Editing a minibinder against a short-chain dehydrogenase

An isoleucine on one strand of the target, a short-chain dehydrogenase from an Acidobacteriota bacterium, lay beneath several side chains of a 65-residue minibinder. No binder was made or tested, and all structures and outcomes here were computed.

Target sequence: MSPNPRFGPAHEKTEADWDRVLDTNLKSVFLVSRAVAPSMIRRGSGDIVNISSLAGKNTFAGGGIYCASKWGVVGLSGCMAEDLREQGVRVSVICPGSVATEFSTRGAKDTSKALSPEDVAHAVEAIVTQNPRSFLSEIHLRPLRKP

Starting binder: MSKKDLVVKFTSDFSDEAIKLIIEKMKERGIYVKIDEDGVAFIGLDGDPEEVKKEYKEKVKKSLS

Predicted starting complex, target first:
Amino acid sequence: MSPNPRFGPAHEKTEADWDRVLDTNLKSVFLVSRAVAPSMIRRGSGDIVNISSLAGKNTFAGGGIYCASKWGVVGLSGCMAEDLREQGVRVSVICPGSVATEFSTRGAKDTSKALSPEDVAHAVEAIVTQNPRSFLSEIHLRPLRKP
Amino acid sequence: MSKKDLVVKFTSDFSDEAIKLIIEKMKERGIYVKIDEDGVAFIGLDGDPEEVKKEYKEKVKKSLS
């Protein structure tokens, strides 16, 4: 396994890198969603909110495995939304840009333009408080100014 | 807000600290959550999050068998 399993040219990544990233980012979403859906179906209500990334809608050099996993979350979430909506269960996906914290500002990069944890929380609140007659299926949460 | 099941699944992109801060902000907005070692948040606005977590873990065990 490489020291950076998420990033690097795809032809330089190992199967271990692939397995680690896909298990963490995509299989985990599938397993959790599968586990909680039956109880929500029985109640006729519920919200599953999966957090992907803007990389689930974009590509960039060195992002092959990473973007594949995030695109997978978007696709899976969309399909599950269709599987469950007639039973009153909403499935949403948020595709945020990078989120900065006071600990994430260590190092060389300027994160003053990155999203805050508040921005993500606000998006989740909007999803769960949406009138039951509808749902926010996919939210792209972008910093106003490019980092 | 009435009892509703809500599950928020974070990916590995967010640090543990970022997830914690997001959860804090959700709680300030009246959305009660609990997270475990897998990063799965359980929401029981009127219920006991430990009971929701226990039910989830039992269902995951069954789905793996």

That isoleucine was Ile51. The binder's first strand paired with target Asp47, Val49 and Ile51, with its helices on either side. Below, edited residues are the binder's and their contact partners the target's. Each candidate was compared with the baseline, the best design so far.

The first candidate combined p.Met1Phe and p.Phe14His. Met1 had grazed Val128, while loop residue Phe14 had rested on Ile51 and Val99. Following these edits, predicted binding was essentially unaltered. Phe1 found no steady partner, and His14 kept only Ile51, perhaps enough for a smaller, more polar ring.

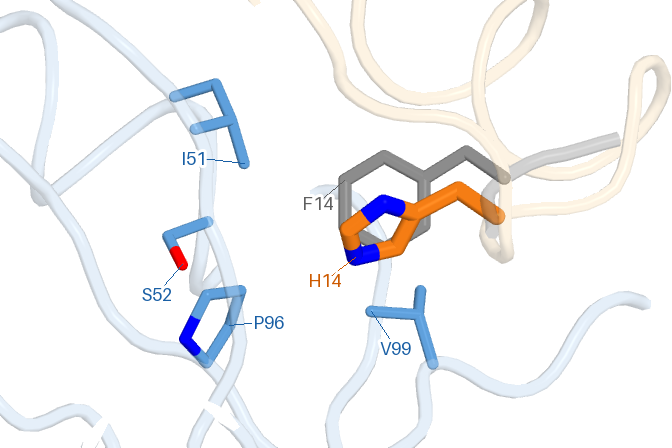
The p.Phe14His edit near target Ile51, Pro96 and Val99, with the old side chain gray, the new one orange and target residues blue. Dashes in these pictures mark polar contacts in a single prediction; the text counts only contacts that most of the models share.

Next came p.Asp5Glu and p.Thr11Ser. Strand residue Asp5 had touched Met40 and formed a salt bridge with Arg43; loop residue Thr11 had hydrogen-bonded to Lys70. As far as predicted binding went, the pair was about neutral. Both edits preserved the chemistry, but the pose was too uncertain to assign contacts.

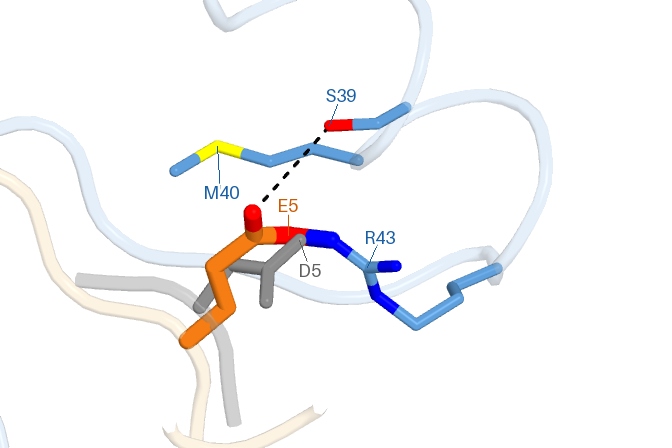
The p.Asp5Glu edit beside target Ser39, Met40 and Arg43.

On the strand, p.Leu6Phe and p.Val8Ile enlarged side chains that had contacted Asp47 and Val128, and Ile51, respectively. What they did, basically, was leave modelled binding as it was. Without a reliable pose, the fit of the extra bulk stayed unknown.

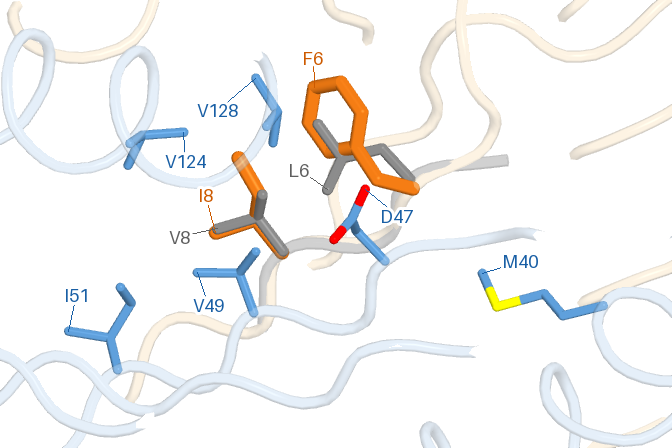
The p.Leu6Phe and p.Val8Ile edits among target Asp47, Val49, Ile51, Val124 and Val128.

With p.Asp5Leu, the acid facing Arg43 went, while p.Ser63Arg replaced a second-helix serine that had brushed Arg34. Here, predicted binding held. The placement was doubtful, though the result hinted that the salt bridge was dispensable.

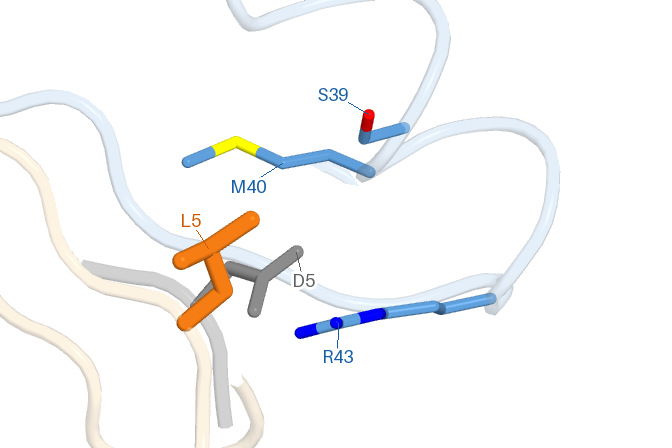
The p.Asp5Leu edit near target Ser39, Met40 and Arg43.

Another candidate joined p.Asp5Tyr, again opposite Arg43, to p.Lys9Glu, whose lysine had lain across Ser28, Val29 and Val32. With these edits, the complex was expected to form about as readily. Tyr5 packed against Ser39, Met40 and Arg43, and Glu9 kept both valines. Their backbone hydrogen bonds survived, suggesting that strand pairing mattered more than charge.

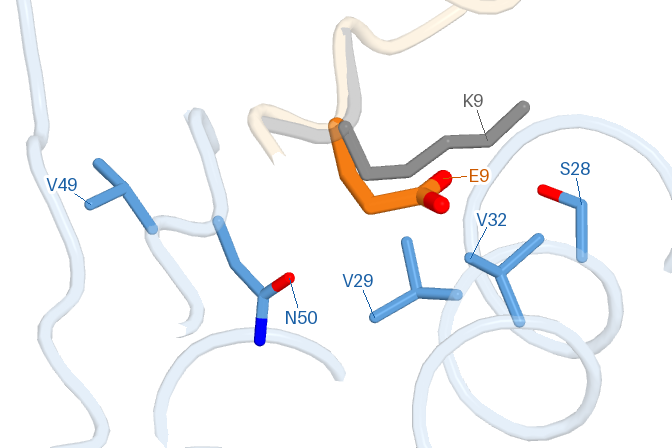
The p.Lys9Glu edit with target Ser28, Val29, Val32 and Val49.

Then p.Leu6Ile changed the leucine against Asp47 and Val128, and p.Arg29Tyr removed a first-helix arginine salt-bridged to Glu118 and Glu125. Afterwards, computed binding was little changed. No dependable pose emerged to explain why losing the charge was tolerated.

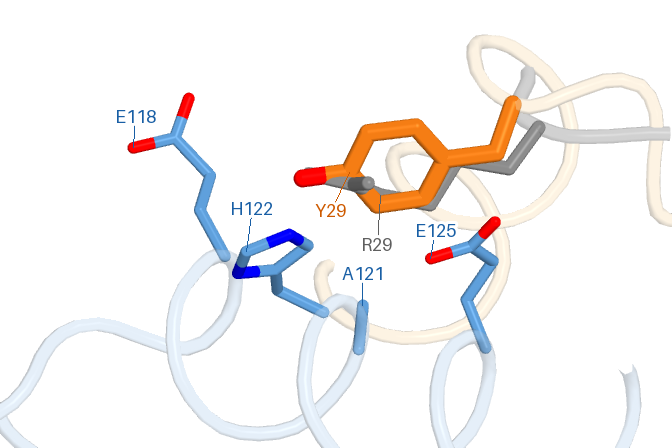
The p.Arg29Tyr edit facing target Glu118, Ala121, His122 and Glu125.

In the helices, p.Glu17Leu replaced a glutamate resting on Phe103, and p.Lys59Ile a lysine hydrogen-bonded to Ser39 near the like charge of Arg42. For predicted binding, this was roughly neutral. Leu17 added Thr101, whereas Ile59 had no steady contact, so gains and losses may have cancelled.

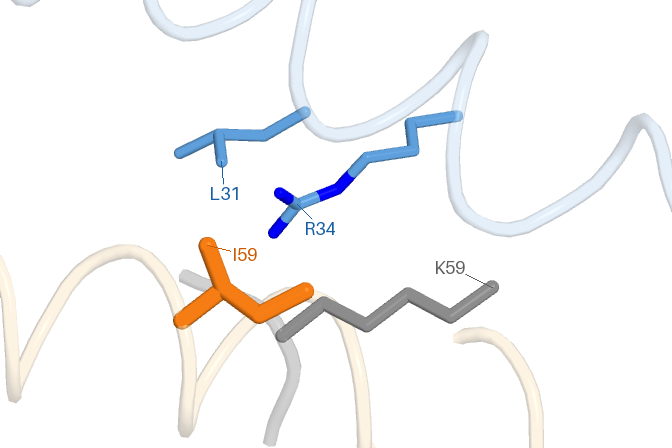
The p.Lys59Ile edit near target Leu31 and Arg34, with the old binder laid onto the new pose.

The pair p.Phe10Gln and p.Glu17Lys altered a loop ring on Ile51 and the glutamate on Phe103. What this did was reduce predicted binding. The pose was unreliable; a polar amide may have suited Ile51 poorly, but the charge reversal could equally have been responsible.

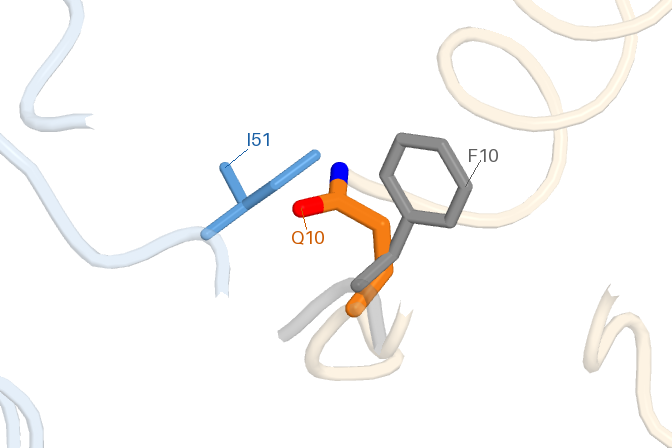
The p.Phe10Gln edit beside target Ile51.

Next, p.Asp5His revisited the partner of Met40 and Arg43, while p.Ala18Gln lengthened a first-helix residue that had scarcely reached Thr101. Modelled binding improved, and this candidate became the baseline. His5 retained only the backbone bond to Asp47. Gln18 packed against Thr101 and hydrogen-bonded to the Val99 backbone, a plausible but unisolated source of the gain.

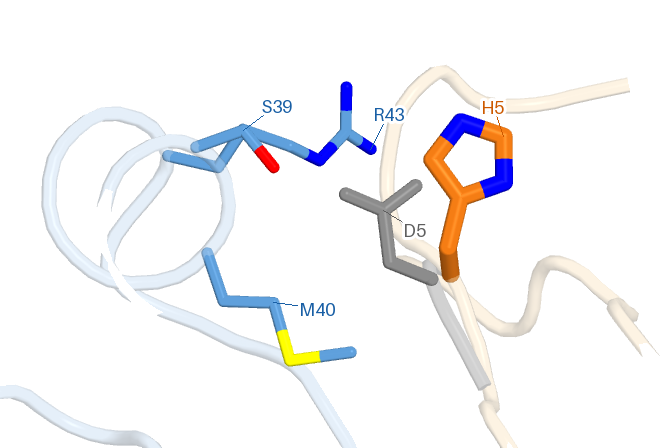
The p.Asp5His edit alongside target Ser39, Met40 and Arg43.

The edit p.Lys3Asp, at a loop position without steady contacts, accompanied p.Val8Ile, over Ile51. So edited, the binder was predicted to form its complex more readily, and both were kept. Asp3 remained unengaged, while Ile8 reached Val49 and Val124 too. Fuller hydrophobic packing probably helped, although the same edit had brought no gain alongside p.Leu6Phe.

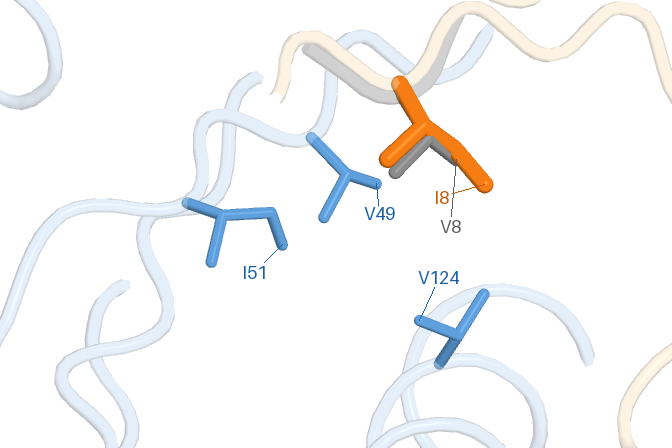
The p.Val8Ile edit among target Val49, Ile51 and Val124.

Then came p.Phe10Ile, at the ring on Ile51, and p.Val40Leu, at a third-strand valine on Val32. Following them, predicted binding was sharply reduced. Both residues stayed hydrophobic, so shape may have been at fault, but no trustworthy pose showed how.

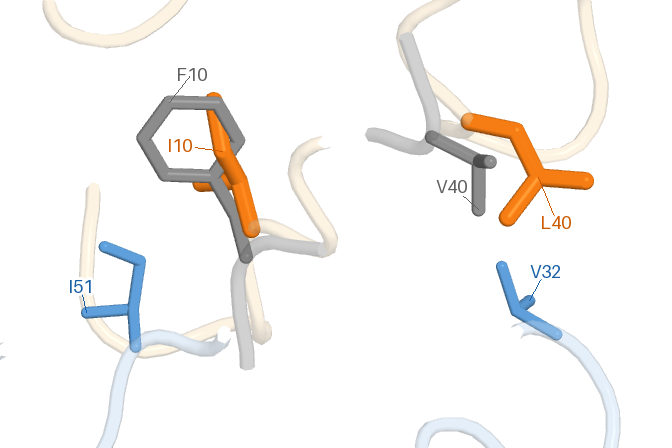
The p.Val40Leu and p.Phe10Ile edits with target Val32 and Ile51.

Two leucines changed in p.Leu6Val and p.Leu21Tyr: one had touched Asp47 and Val128, the other, on the first helix, Thr101 and Pro117. For computed binding, the pair was strongly beneficial and set a new baseline. Val6 kept its partners and Tyr21 only Pro117, while binder Thr11 gained Ile51 and binder Leu45 gained Val128. Valine's preference for strands may have helped seat the binder, but the contacts did not separate the edits.

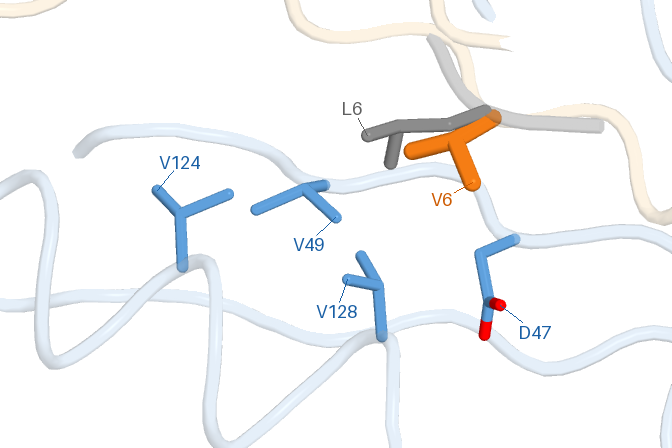
The p.Leu6Val edit near target Asp47, Val49, Val124 and Val128.

The following candidate carried p.Tyr21Glu, replacing the ring on Pro117, and p.Pro49Leu, at a second-helix proline without steady contacts. Together they greatly reduced modelled binding. Glu21 touched Thr101 and Pro117 and hydrogen-bonded to the backbone of Glu102, near that residue's like charge. Leu49 found no partner, yet binder Ile8, Thr11 and Leu45 lost packing, perhaps reflecting a shifted fold.

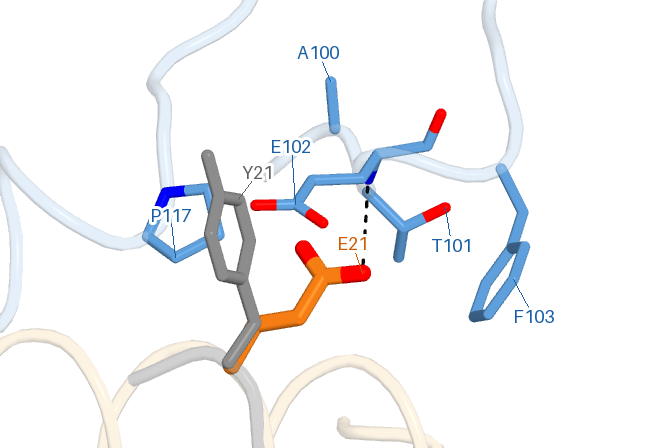
The p.Tyr21Glu edit with target Thr101, Glu102, Phe103 and Pro117.

In the baseline, Asp3 had made a backbone hydrogen bond to Arg43, and second-helix Tyr56 had covered Val36, Ser39 and Met40. With p.Asp3Arg and p.Tyr56Leu, predicted binding worsened greatly. Arg3 lost its contact and Leu56 kept only Val36. Repulsion from Arg43, lost aromatic coverage, or both could have been responsible.

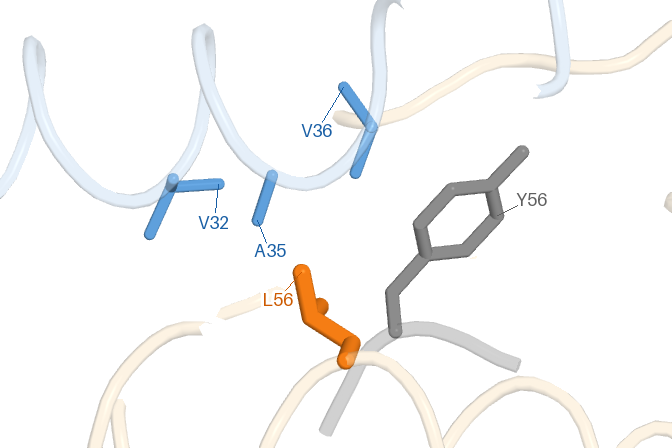
The p.Tyr56Leu edit near target Val32, Ala35 and Val36, with the old binder laid onto the new pose.

Next, p.Phe10Leu, where the ring now only skimmed Ile51, was paired with p.Tyr21Glu, over Pro117. The complex was expected to form more readily, and both were carried forward. Leu10 also just skimmed Ile51, while Glu21 repeated its backbone bond to Glu102 and packed against it as well. Glutamate was evidently acceptable here, casting suspicion on p.Pro49Leu for the earlier loss, though neither edit could claim this gain alone.

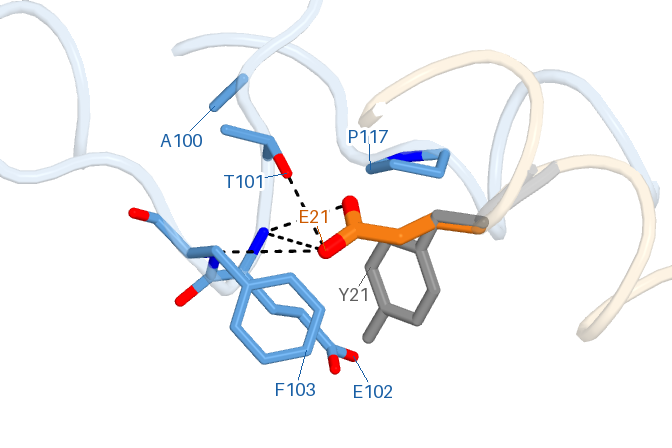
The p.Tyr21Glu edit beside target Ala100, Thr101, Glu102 and Pro117.

The edits p.Phe14Asp and p.Leu64Gln replaced a ring on Ile51, Val99 and Val120 and a second-helix leucine on Ser28, Leu31 and Val32. Following them, predicted binding fell steeply. The pose was uncertain, but putting polar groups against these largely hydrophobic patches was a likely cause.

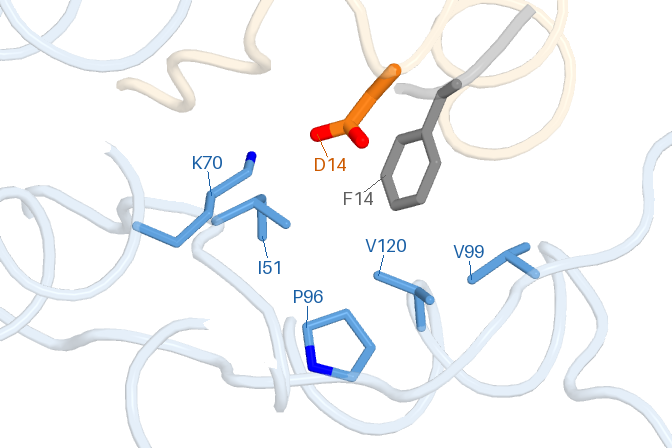
The p.Phe14Asp edit among target Ile51, Lys70, Val99 and Val120.

The best design was therefore the candidate that added p.Phe10Leu and p.Tyr21Glu, predicted to bind far better than the start, with a confident interface. Overall it carried p.Lys3Asp, p.Asp5His, p.Leu6Val, p.Val8Ile, p.Phe10Leu, p.Ala18Gln and p.Leu21Glu.

Final binder: MSDKHVVIKLTSDFSDEQIKEIIEKMKERGIYVKIDEDGVAFIGLDGDPEEVKKEYKEKVKKSLS

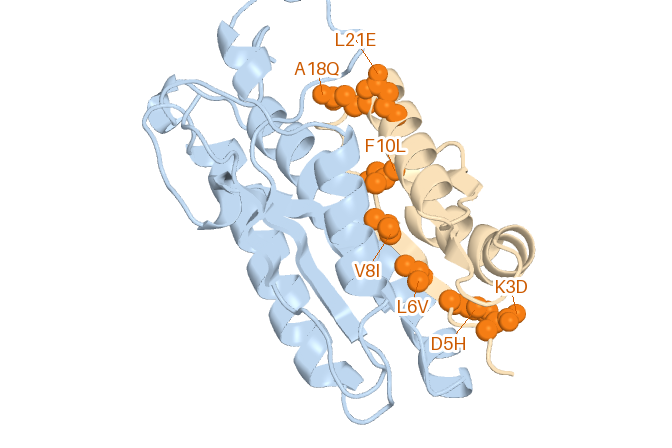
The final complex, with the target pale blue, the binder pale orange and side chains differing from the start as orange spheres.

The predictions favored a binder strand paired with target Asp47 and Val49, with branched hydrophobic residues at binder positions 6 and 8 against target Val128, Val49, Ile51 and Val124. Around it, they favored a ring at binder position 14 over target Ile51, a broad aromatic at 56 over Val36 and Met40, and a hydrophobic residue at 64 near Val32. Binder Gln18 and Glu21 supplied polar groups long enough to reach the backbone at target Val99 and Glu102, while binder Asp13 met target Arg6 and Lys70. Binder position 5 tolerated varied chemistry, and leucine was acceptable at 10.

Because edits came in pairs, the cautions were tentative. The predictions argued against aspartate at binder position 14 with glutamine at 64, shrinking Tyr56 while putting arginine at 3, replacing Pro49 with leucine, and glutamine or isoleucine at 10 in the combinations tried.